# Fitting an antibody Fv to a helix and a charged strand on a DUF7210 protein

This site on a DUF7210 domain-containing protein from Pseudovibrio poses a mixed chemical problem. A helix bearing leucines and a threonine lies beside a strand region rich in basic side chains, so a binder must cover nonpolar surface while accommodating nearby charges and backbone polar groups.

Target sequence: MDPETRLYPVLSKLKHNGKRYTESDVVEMTEAQAETLQALGVLGEPEDTSPAAADETIKLSAEERKAKIVEVISALDPDKDFNKDGSPKVKAVELLTGFDVSADEVKAAHAAMTAAQ

Starting Fv: VH: QVQLQQSGPRLVRPSQTLSLTCAISGDSPSDLIYIVSWIRQSPSRGLEWLGRTESDENGKNDYAVSVKSRITVNPDTSRNQFTLQLNSVTPEDTALYYCARALRLRGGFEILNRMYWGQGTLVTVSS VL: QSALTQPASVSGSPGQSITISCTGTSSDIGYSDDINWYQQHPDKAPKVLLYEVSDRKSGVSSRFSGSKSGNTASLTISGLQAEDQADYHCSSAASGGRYVFGGGTKLTVL

Modelled complex:
Amino acid sequence: MDPETRLYPVLSKLKHNGKRYTESDVVEMTEAQAETLQALGVLGEPEDTSPAAADETIKLSAEERKAKIVEVISALDPDKDFNKDGSPKVKAVELLTGFDVSADEVKAAHAAMTAAQ
Amino acid sequence: QVQLQQSGPRLVRPSQTLSLTCAISGDSPSDLIYIVSWIRQSPSRGLEWLGRTESDENGKNDYAVSVKSRITVNPDTSRNQFTLQLNSVTPEDTALYYCARALRLRGGFEILNRMYWGQGTLVTVSS
Amino acid sequence: QSALTQPASVSGSPGQSITISCTGTSSDIGYSDDINWYQQHPDKAPKVLLYEVSDRKSGVSSRFSGSKSGNTASLTISGLQAEDQADYHCSSAASGGRYVFGGGTKLTVL
Repeated sequence: MDPETRLYPVLSKLKHNGKRYTESDVVEMTEAQAETLQALGVLGEPEDTSPAAADETIKLSAEERKAKIVEVISALDPDKDFNKDGSPKVKAVELLTGFDVSADEVKAAHAAMTAAQ
Repeated sequence: QVQLQQSGPRLVRPSQTLSLTCAISGDSPSDLIYIVSWIRQSPSRGLEWLGRTESDENGKNDYAVSVKSRITVNPDTSRNQFTLQLNSVTPEDTALYYCARALRLRGGFEILNRMYWGQGTLVTVSS
Repeated sequence: QSALTQPASVSGSPGQSITISCTGTSSDIGYSDDINWYQQHPDKAPKVLLYEVSDRKSGVSSRFSGSKSGNTASLTISGLQAEDQADYHCSSAASGGRYVFGGGTKLTVL
């Protein structure tokens, strides 16, 4: 079972498992690991949740997948999570569903939302 | 502010054991591990790394080949105090001895911009 | 005998740039980027200038820069100033969990 992790911006250089992290990087670690590094000014405030939870994706029927994608699209930020043509950003949808989606699935779900009157 | 306080004798006779202590003061969160290196400096050899120890009870010690048969690092490491012992000294061991401290976290994260040196202890080996 | 080779001395005039070399082997300079440069004024302990080949420690002037090519690391000091007159040392991690130092370079500012 993977421990809960977050992404922390690097503010001062560090090295872990042979990998070097610089001020242009983020590093994935648990809140407990990060606490002392934040106190030392090595890490900043956390940005995102680790993608490790995606390994627990439940297998869904096609209808359940579509319903979930529709639900997620309705929760997207209208200012940030849509392309210039008005379509939802695929990566924004995947982040919220927790499973991979295709551009075709997203477009189909979005069109279904606008046609369902 | 980190301070490294070195102590030990200034004069040691040939064939005796040189013993030095490096004490680290300042704030120390419990999950930090001190990595303490011992370095000496002489006109004939310049700076010479002698060895390294850690405050972690599971840490490993490393020694320079040139002294490995005669050196003992701090066997009972406190979190903040470290000892160097060099057995069977000769006049060629006359030098200014430094300790230097670096940091890592438990779990293996090395913190790269946090190394500090002590002010040095001049040790003369002479009859 | 130092494991890393540095020139014994270098000199320069105020405003000039100088470079100090530090040559080792694939077992040290070529082994990793754990390579430091130190400045040492008379009767003082060495102070870290650069770490990880080229990264400046906090408070170190941007006039100090570092690089590495193959088994040679280099420290460059641009815009020389009188206070730069000091001894300069390099160090490197080496295989087997060891560290090695260069023999040191005396910089004279004329």

All structures are computed, and every statement about binding comes from a prediction of interface quality rather than a measurement. Binder residues are marked VH or VL and numbered sequentially along each chain, not by an antibody scheme; unmarked residues belong to the target. Each mutant is compared with the parent sequence, the best design so far.

## 1. VH phenylalanine 109 to glutamine

Changing VH phenylalanine 109 to glutamine lowers predicted affinity. In the parent sequence, this CDR-H3 ring rests against Leu14, His16, Val27 and Met29, whereas the mutant cannot be placed reliably. A polar amide probably suits this largely nonpolar patch poorly.

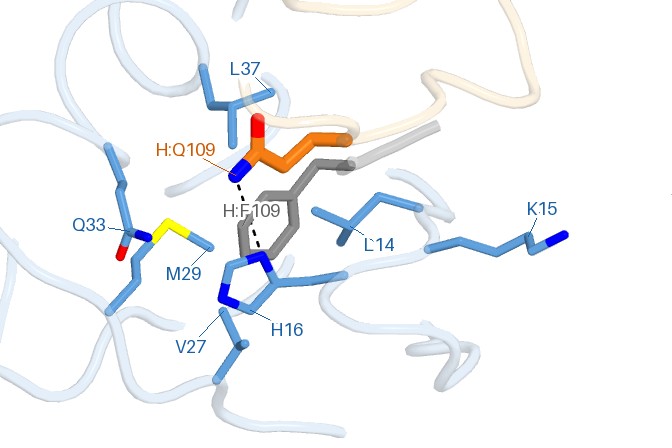
VH phenylalanine 109 to glutamine, with the old side chain in gray, the new one in orange and target residues, including Leu14, His16 and Met29, in blue. Throughout, dashed lines are the polar contacts of just the one model drawn; the text goes by what most predictions agree on, which may be fewer bonds.

## 2. VH phenylalanine 109 to leucine

With VH phenylalanine 109 changed to leucine, the mutant ranks about the same. Leucine keeps His16 and Met29, trading Leu14 and Val27 for Leu37, while VH Gly108 gains a backbone hydrogen bond with Asn17. An aromatic ring appears dispensable, but the parent sequence stays as it is.

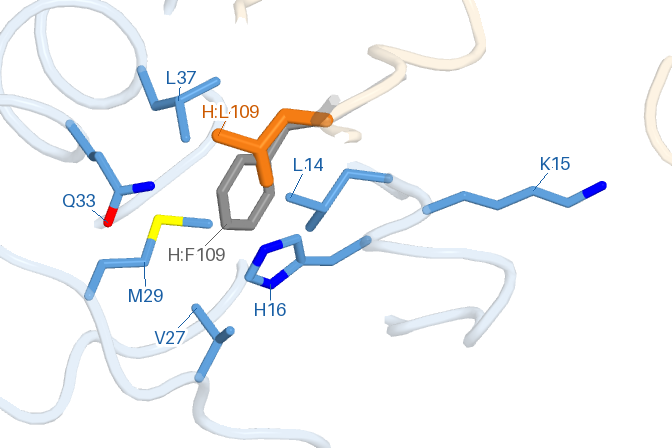
VH phenylalanine 109 to leucine, beside His16, Met29 and Leu37.

## 3. VH glycine 108 to alanine and glutamate 110 to asparagine

Editing VH glycine 108 to alanine and VH glutamate 110 to asparagine gives a lower rank. The glycine only grazes Lys15 and His16, and the glutamate pairs its backbone with that of Lys15. The mutant has no dependable pose. Lost flexibility or lost negative charge could be responsible.

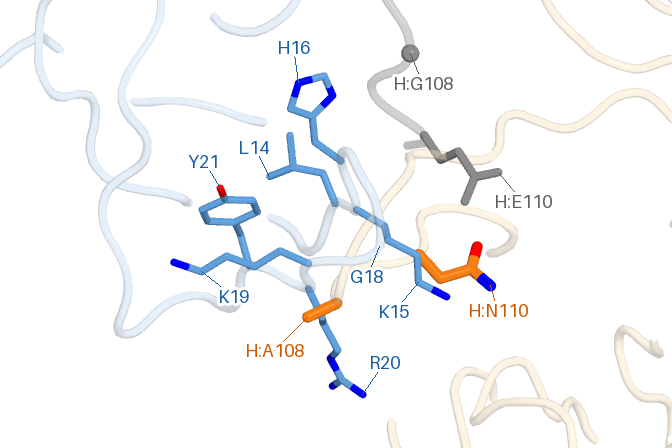
VH glycine 108 to alanine and glutamate 110 to asparagine, overlaid on the parent pose near Lys15, His16 and Arg20.

## 4. VH asparagine 113 to aspartate

Predicted affinity rises when VH asparagine 113 changes to aspartate, and the edit is carried forward. Asparagine brushes Ser12; aspartate brushes both Ser12 and Lys13. VH Arg114 gains a hydrogen bond to Ser12, although the salt bridges from VL Glu52 to Arg20 and VL Asp55 to Lys13 disappear. Negative charge near Lys13 may help, but these mixed changes do not fully explain the gain.

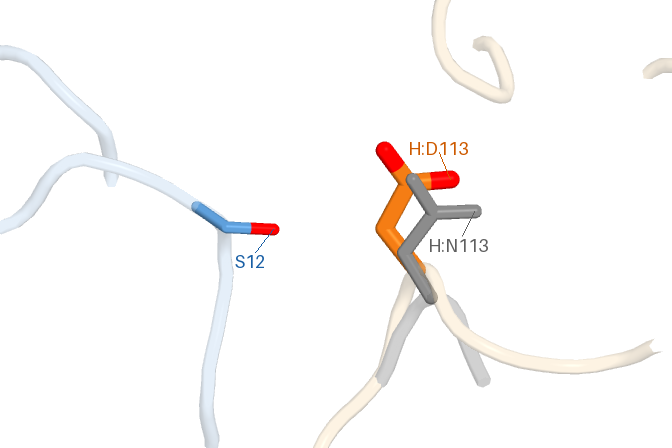
VH asparagine 113 to aspartate, next to Ser12.

## 5. VH glutamate 110 to lysine

Switching VH glutamate 110 to lysine makes predicted affinity fall sharply. Glutamate lies against Lys15 and shares a backbone hydrogen bond with it, while the mutant finds no convincing placement. Lysine could make the same backbone bond, so repulsion from the basic strand is the likelier cause.

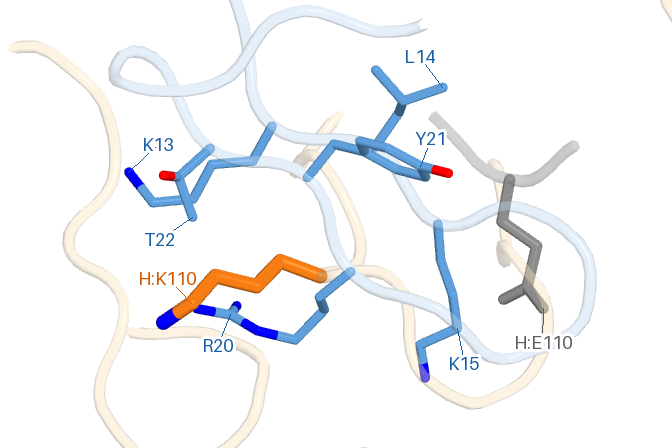
VH glutamate 110 to lysine, overlaid on the parent pose near Lys13, Lys15 and Arg20.

## 6. VH leucine 112 to glutamine

The edit of VH leucine 112 to glutamine leaves the rank essentially unchanged and is not kept. Glutamine preserves the backbone bond with Lys13 and the packing along Lys13, Leu14 and Lys15. It adds a hydrogen bond to Arg20, which VL Glu52 now also touches. This position seems to accept a neutral polar side chain.

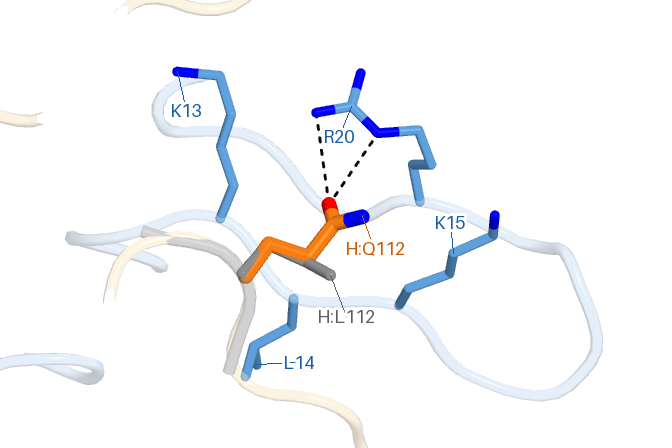
VH leucine 112 to glutamine, with Lys13, Leu14, Lys15 and Arg20.

## 7. VH glycine 108 to serine

The mutant taking VH glycine 108 to serine ranks far lower. In the current parent sequence, glycine forms a backbone hydrogen bond with Asn17; with serine, no trustworthy complex emerges. The loop may need a conformation or a close approach that a side chain obstructs.

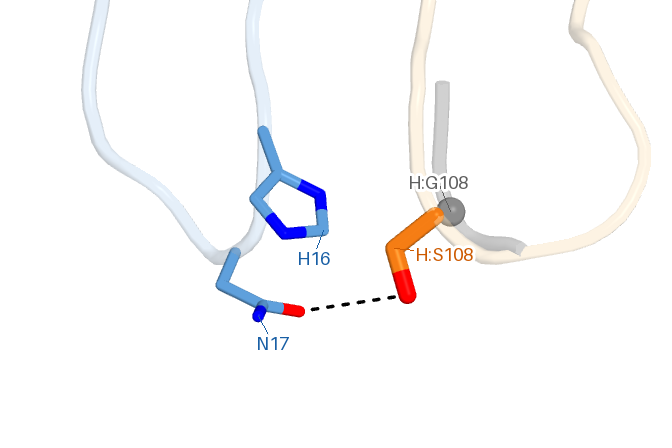
VH glycine 108 to serine, beside His16 and Asn17.

## 8. VH leucine 105 to isoleucine

Predicted affinity holds steady on changing VH leucine 105 to isoleucine. Both isomers sit against Thr36 and Leu37 on the helix, though VH Leu32 loses touch with Leu40 and VH Phe109 with Leu14. Either branching pattern apparently covers this spot adequately, and the parent sequence keeps leucine.

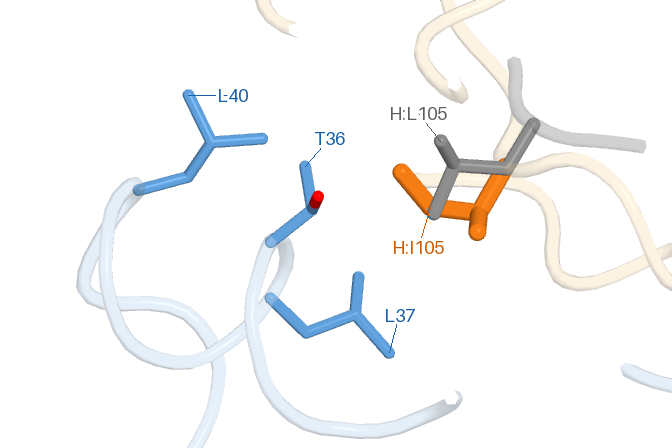
VH leucine 105 to isoleucine, with Thr36, Leu37 and Leu40.

## 9. VH phenylalanine 109 to histidine and glutamate 110 to tryptophan

Together, VH phenylalanine 109 to histidine and VH glutamate 110 to tryptophan lower the rank. In the parent sequence, phenylalanine meets Leu14, His16, Met29 and Leu37, and glutamate engages Lys15. The mutant's placement is uncertain. A more polar ring, added bulk or the missing acid might each contribute.

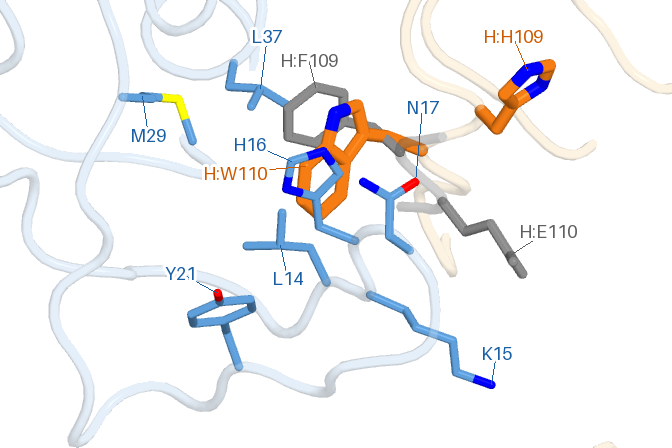
VH phenylalanine 109 to histidine and glutamate 110 to tryptophan, overlaid on the parent pose near Leu14, Lys15 and His16.

## 10. VH phenylalanine 109 to tyrosine and isoleucine 111 to glutamine

Predicted affinity falls steeply with VH phenylalanine 109 to tyrosine plus VH isoleucine 111 to glutamine. Both original side chains touch Leu37, with the ring also covering Leu14, His16 and Met29. No reliable pose remains. Both edits bring polar groups to a nonpolar surface, a plausible penalty that this mutant cannot assign to either one.

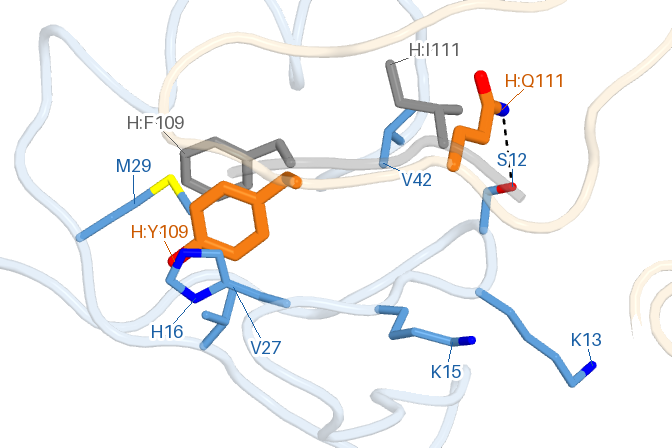
VH phenylalanine 109 to tyrosine and isoleucine 111 to glutamine, with His16, Val27, Met29 and Val42.

## 11. VH leucine 112 to aspartate and VL tyrosine 31 to aspartate

A mutant combining VH leucine 112 to aspartate with VL tyrosine 31 to aspartate ranks much lower. The leucine runs along Lys13, Leu14 and Lys15, while the tyrosine has no consistent target contact. The new complex cannot be modelled with confidence. Aspartate may be too short and charged to replace the leucine's packing, although an indirect effect of the VL edit is also possible.

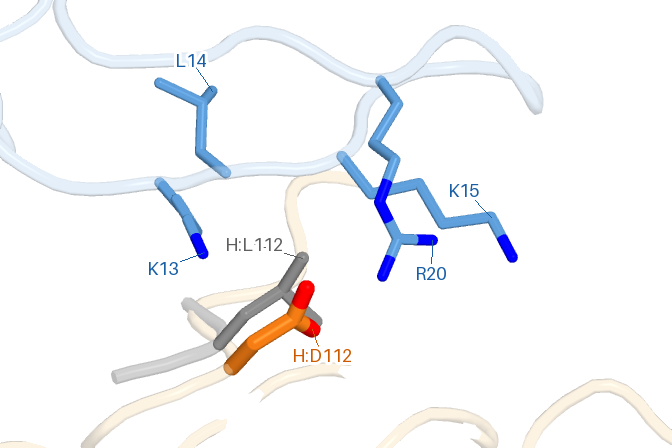
VH leucine 112 to aspartate, near Lys13, Leu14, Lys15 and Arg20.

## 12. VH aspartate 113 to threonine and VL aspartate 55 to glutamate

After VH aspartate 113 changes to threonine and VL aspartate 55 to glutamate, predicted affinity falls. Threonine settles against Ser12, which aspartate only skims, and the VL salt bridge moves from Arg20 to Lys13. The pose shifts, losing hydrogen bonds from the VH Gly107 backbone to His16 and from VH Arg114 to Ser12. That shift or the lost charge may outweigh the closer packing.

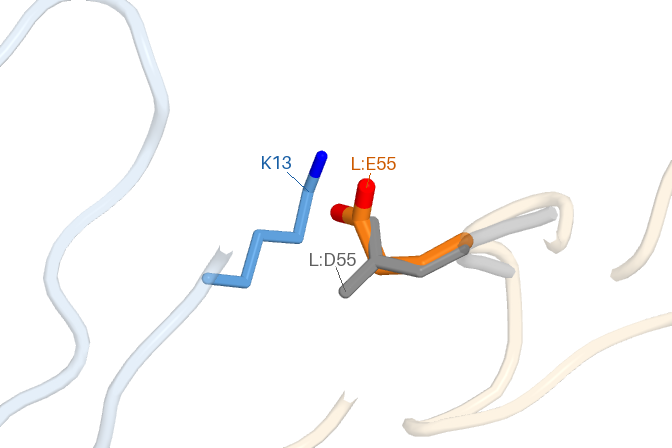
VL aspartate 55 to glutamate beside Lys13, with the parent binder overlaid on the mutant's pose.

## 13. VH proline 29 to tyrosine

Changing VH proline 29 to tyrosine yields a mutant that ranks higher and becomes the parent sequence. Proline in CDR-H1 contacts Thr36 and Leu40; tyrosine keeps both and reaches Ala39. Elsewhere, VH Phe109 picks up Val27 and VH Gly107 loses its bond to His16. Broader coverage of the helix by the large ring probably accounts for the gain.

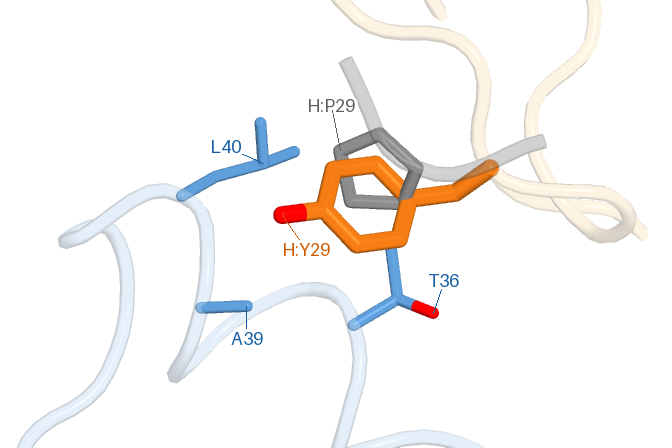
VH proline 29 to tyrosine, with Thr36, Ala39 and Leu40.

## 14. VH phenylalanine 109 to leucine and methionine 115 to phenylalanine

Pairing VH phenylalanine 109 to leucine with VH methionine 115 to phenylalanine raises predicted affinity, and both edits are kept. Leucine retains Leu14 and His16, exchanging Val27 and Met29 for Leu37, while VH Glu110 gains packing against Lys15. Neither residue at VH 115 touches the target steadily. Since the leucine edit alone is neutral in an earlier parent sequence, VH Phe115 may support the loop indirectly, but it is never tested alone.

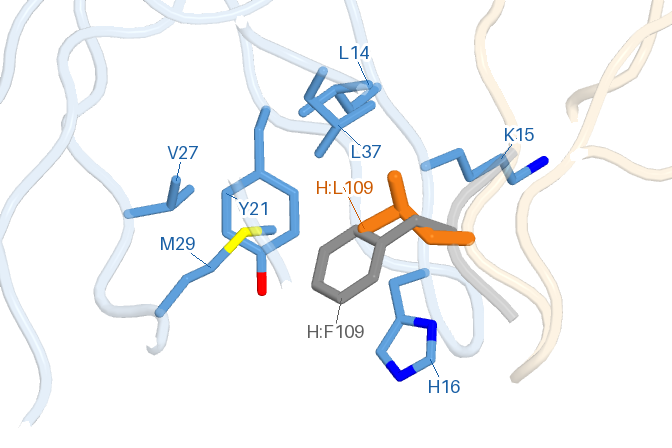
VH phenylalanine 109 to leucine, among Leu14, His16, Met29 and Leu37.

## 15. VH leucine 32 to histidine

The edit of VH leucine 32 to histidine sends the rank far lower. Leucine lies against Thr36 and Leu40, and the mutant has no well-defined pose. A flat, polar imidazole is probably a poor substitute for aliphatic packing on this helix face.

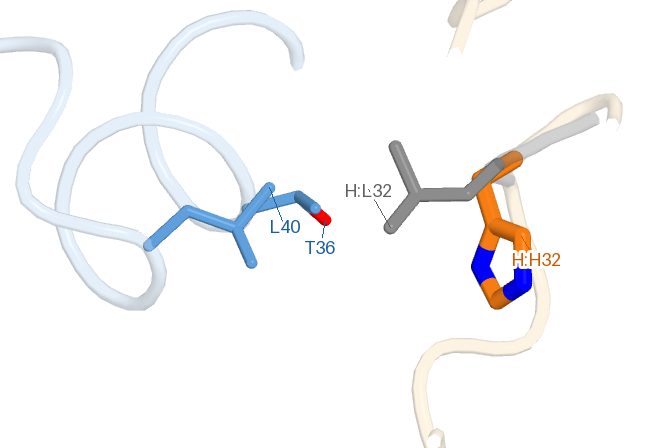
VH leucine 32 to histidine, beside Thr36 and Leu40.

## 16. VH aspartate 31 to asparagine and leucine 109 to tyrosine

With VH aspartate 31 to asparagine and VH leucine 109 to tyrosine, predicted affinity stays about level, and neither edit is kept. Asparagine preserves the packing and hydrogen bond at Thr36, suggesting that charge is unnecessary there. Tyrosine keeps His16 and trades Leu14 and Leu37 for Met29. VH Gly107 regains its bond to His16 as VH Glu110 loses packing against Lys15. Tolerance of tyrosine here casts suspicion on VH Gln111 in mutant 10, though the backgrounds differ.

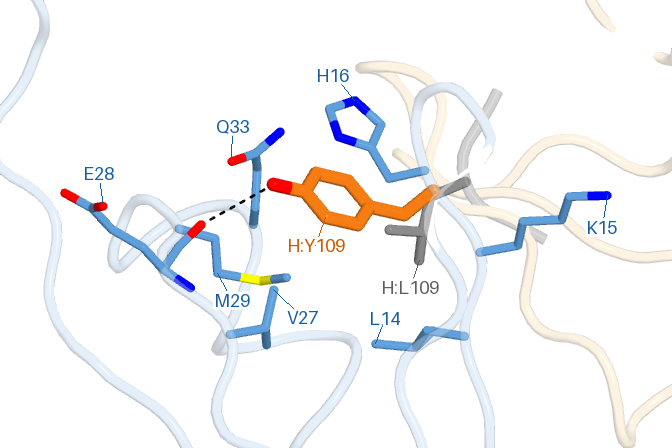
VH leucine 109 to tyrosine, with Leu14, His16, Val27 and Met29.

## What this target asks of a binder

The best design is mutant 14, carrying VH proline 29 to tyrosine, phenylalanine 109 to leucine, asparagine 113 to aspartate and methionine 115 to phenylalanine. It ranks far higher than the start, and its interface is predicted with moderate confidence.

Final Fv: VH: QVQLQQSGPRLVRPSQTLSLTCAISGDSYSDLIYIVSWIRQSPSRGLEWLGRTESDENGKNDYAVSVKSRITVNPDTSRNQFTLQLNSVTPEDTALYYCARALRLRGGLEILDRFYWGQGTLVTVSS VL: QSALTQPASVSGSPGQSITISCTGTSSDIGYSDDINWYQQHPDKAPKVLLYEVSDRKSGVSSRFSGSKSGNTASLTISGLQAEDQADYHCSSAASGGRYVFGGGTKLTVL

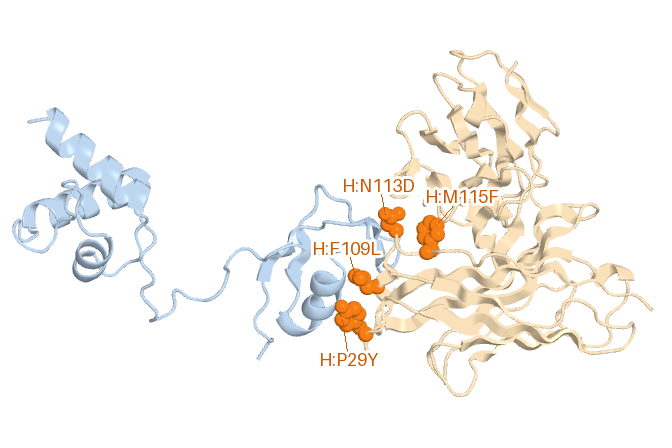
The whole final complex, with the target in pale blue, the binder in pale orange and side chains that differ from the start as orange spheres.

On the helix, the predictions favor broad, mostly nonpolar coverage: a large ring at VH 29, leucine at VH 32, and aliphatic side chains at VH 105 and 111. Hydrogen bonds accompany this packing, from aspartate or asparagine at VH 31 to Thr36 and from VH Arg114 to the Leu40 backbone. Beside His16, VH 109 is best served by leucine or phenylalanine, with tyrosine tolerated in one combination.

Along the strand, the favored designs pair the backbones of VH 110 and 112 with Lys15 and Lys13. They keep glycine at VH 108, leucine or glutamine at VH 112, and acids near the basic residues at VH 110, VH 113, VL 52 and VL 55.

The predictions argue against serine at VH 108, glutamine at VH 109, lysine at VH 110 and histidine at VH 32. Glutamine at VH 111 and aspartate at VH 112 also look unfavorable, though that evidence comes only from paired edits.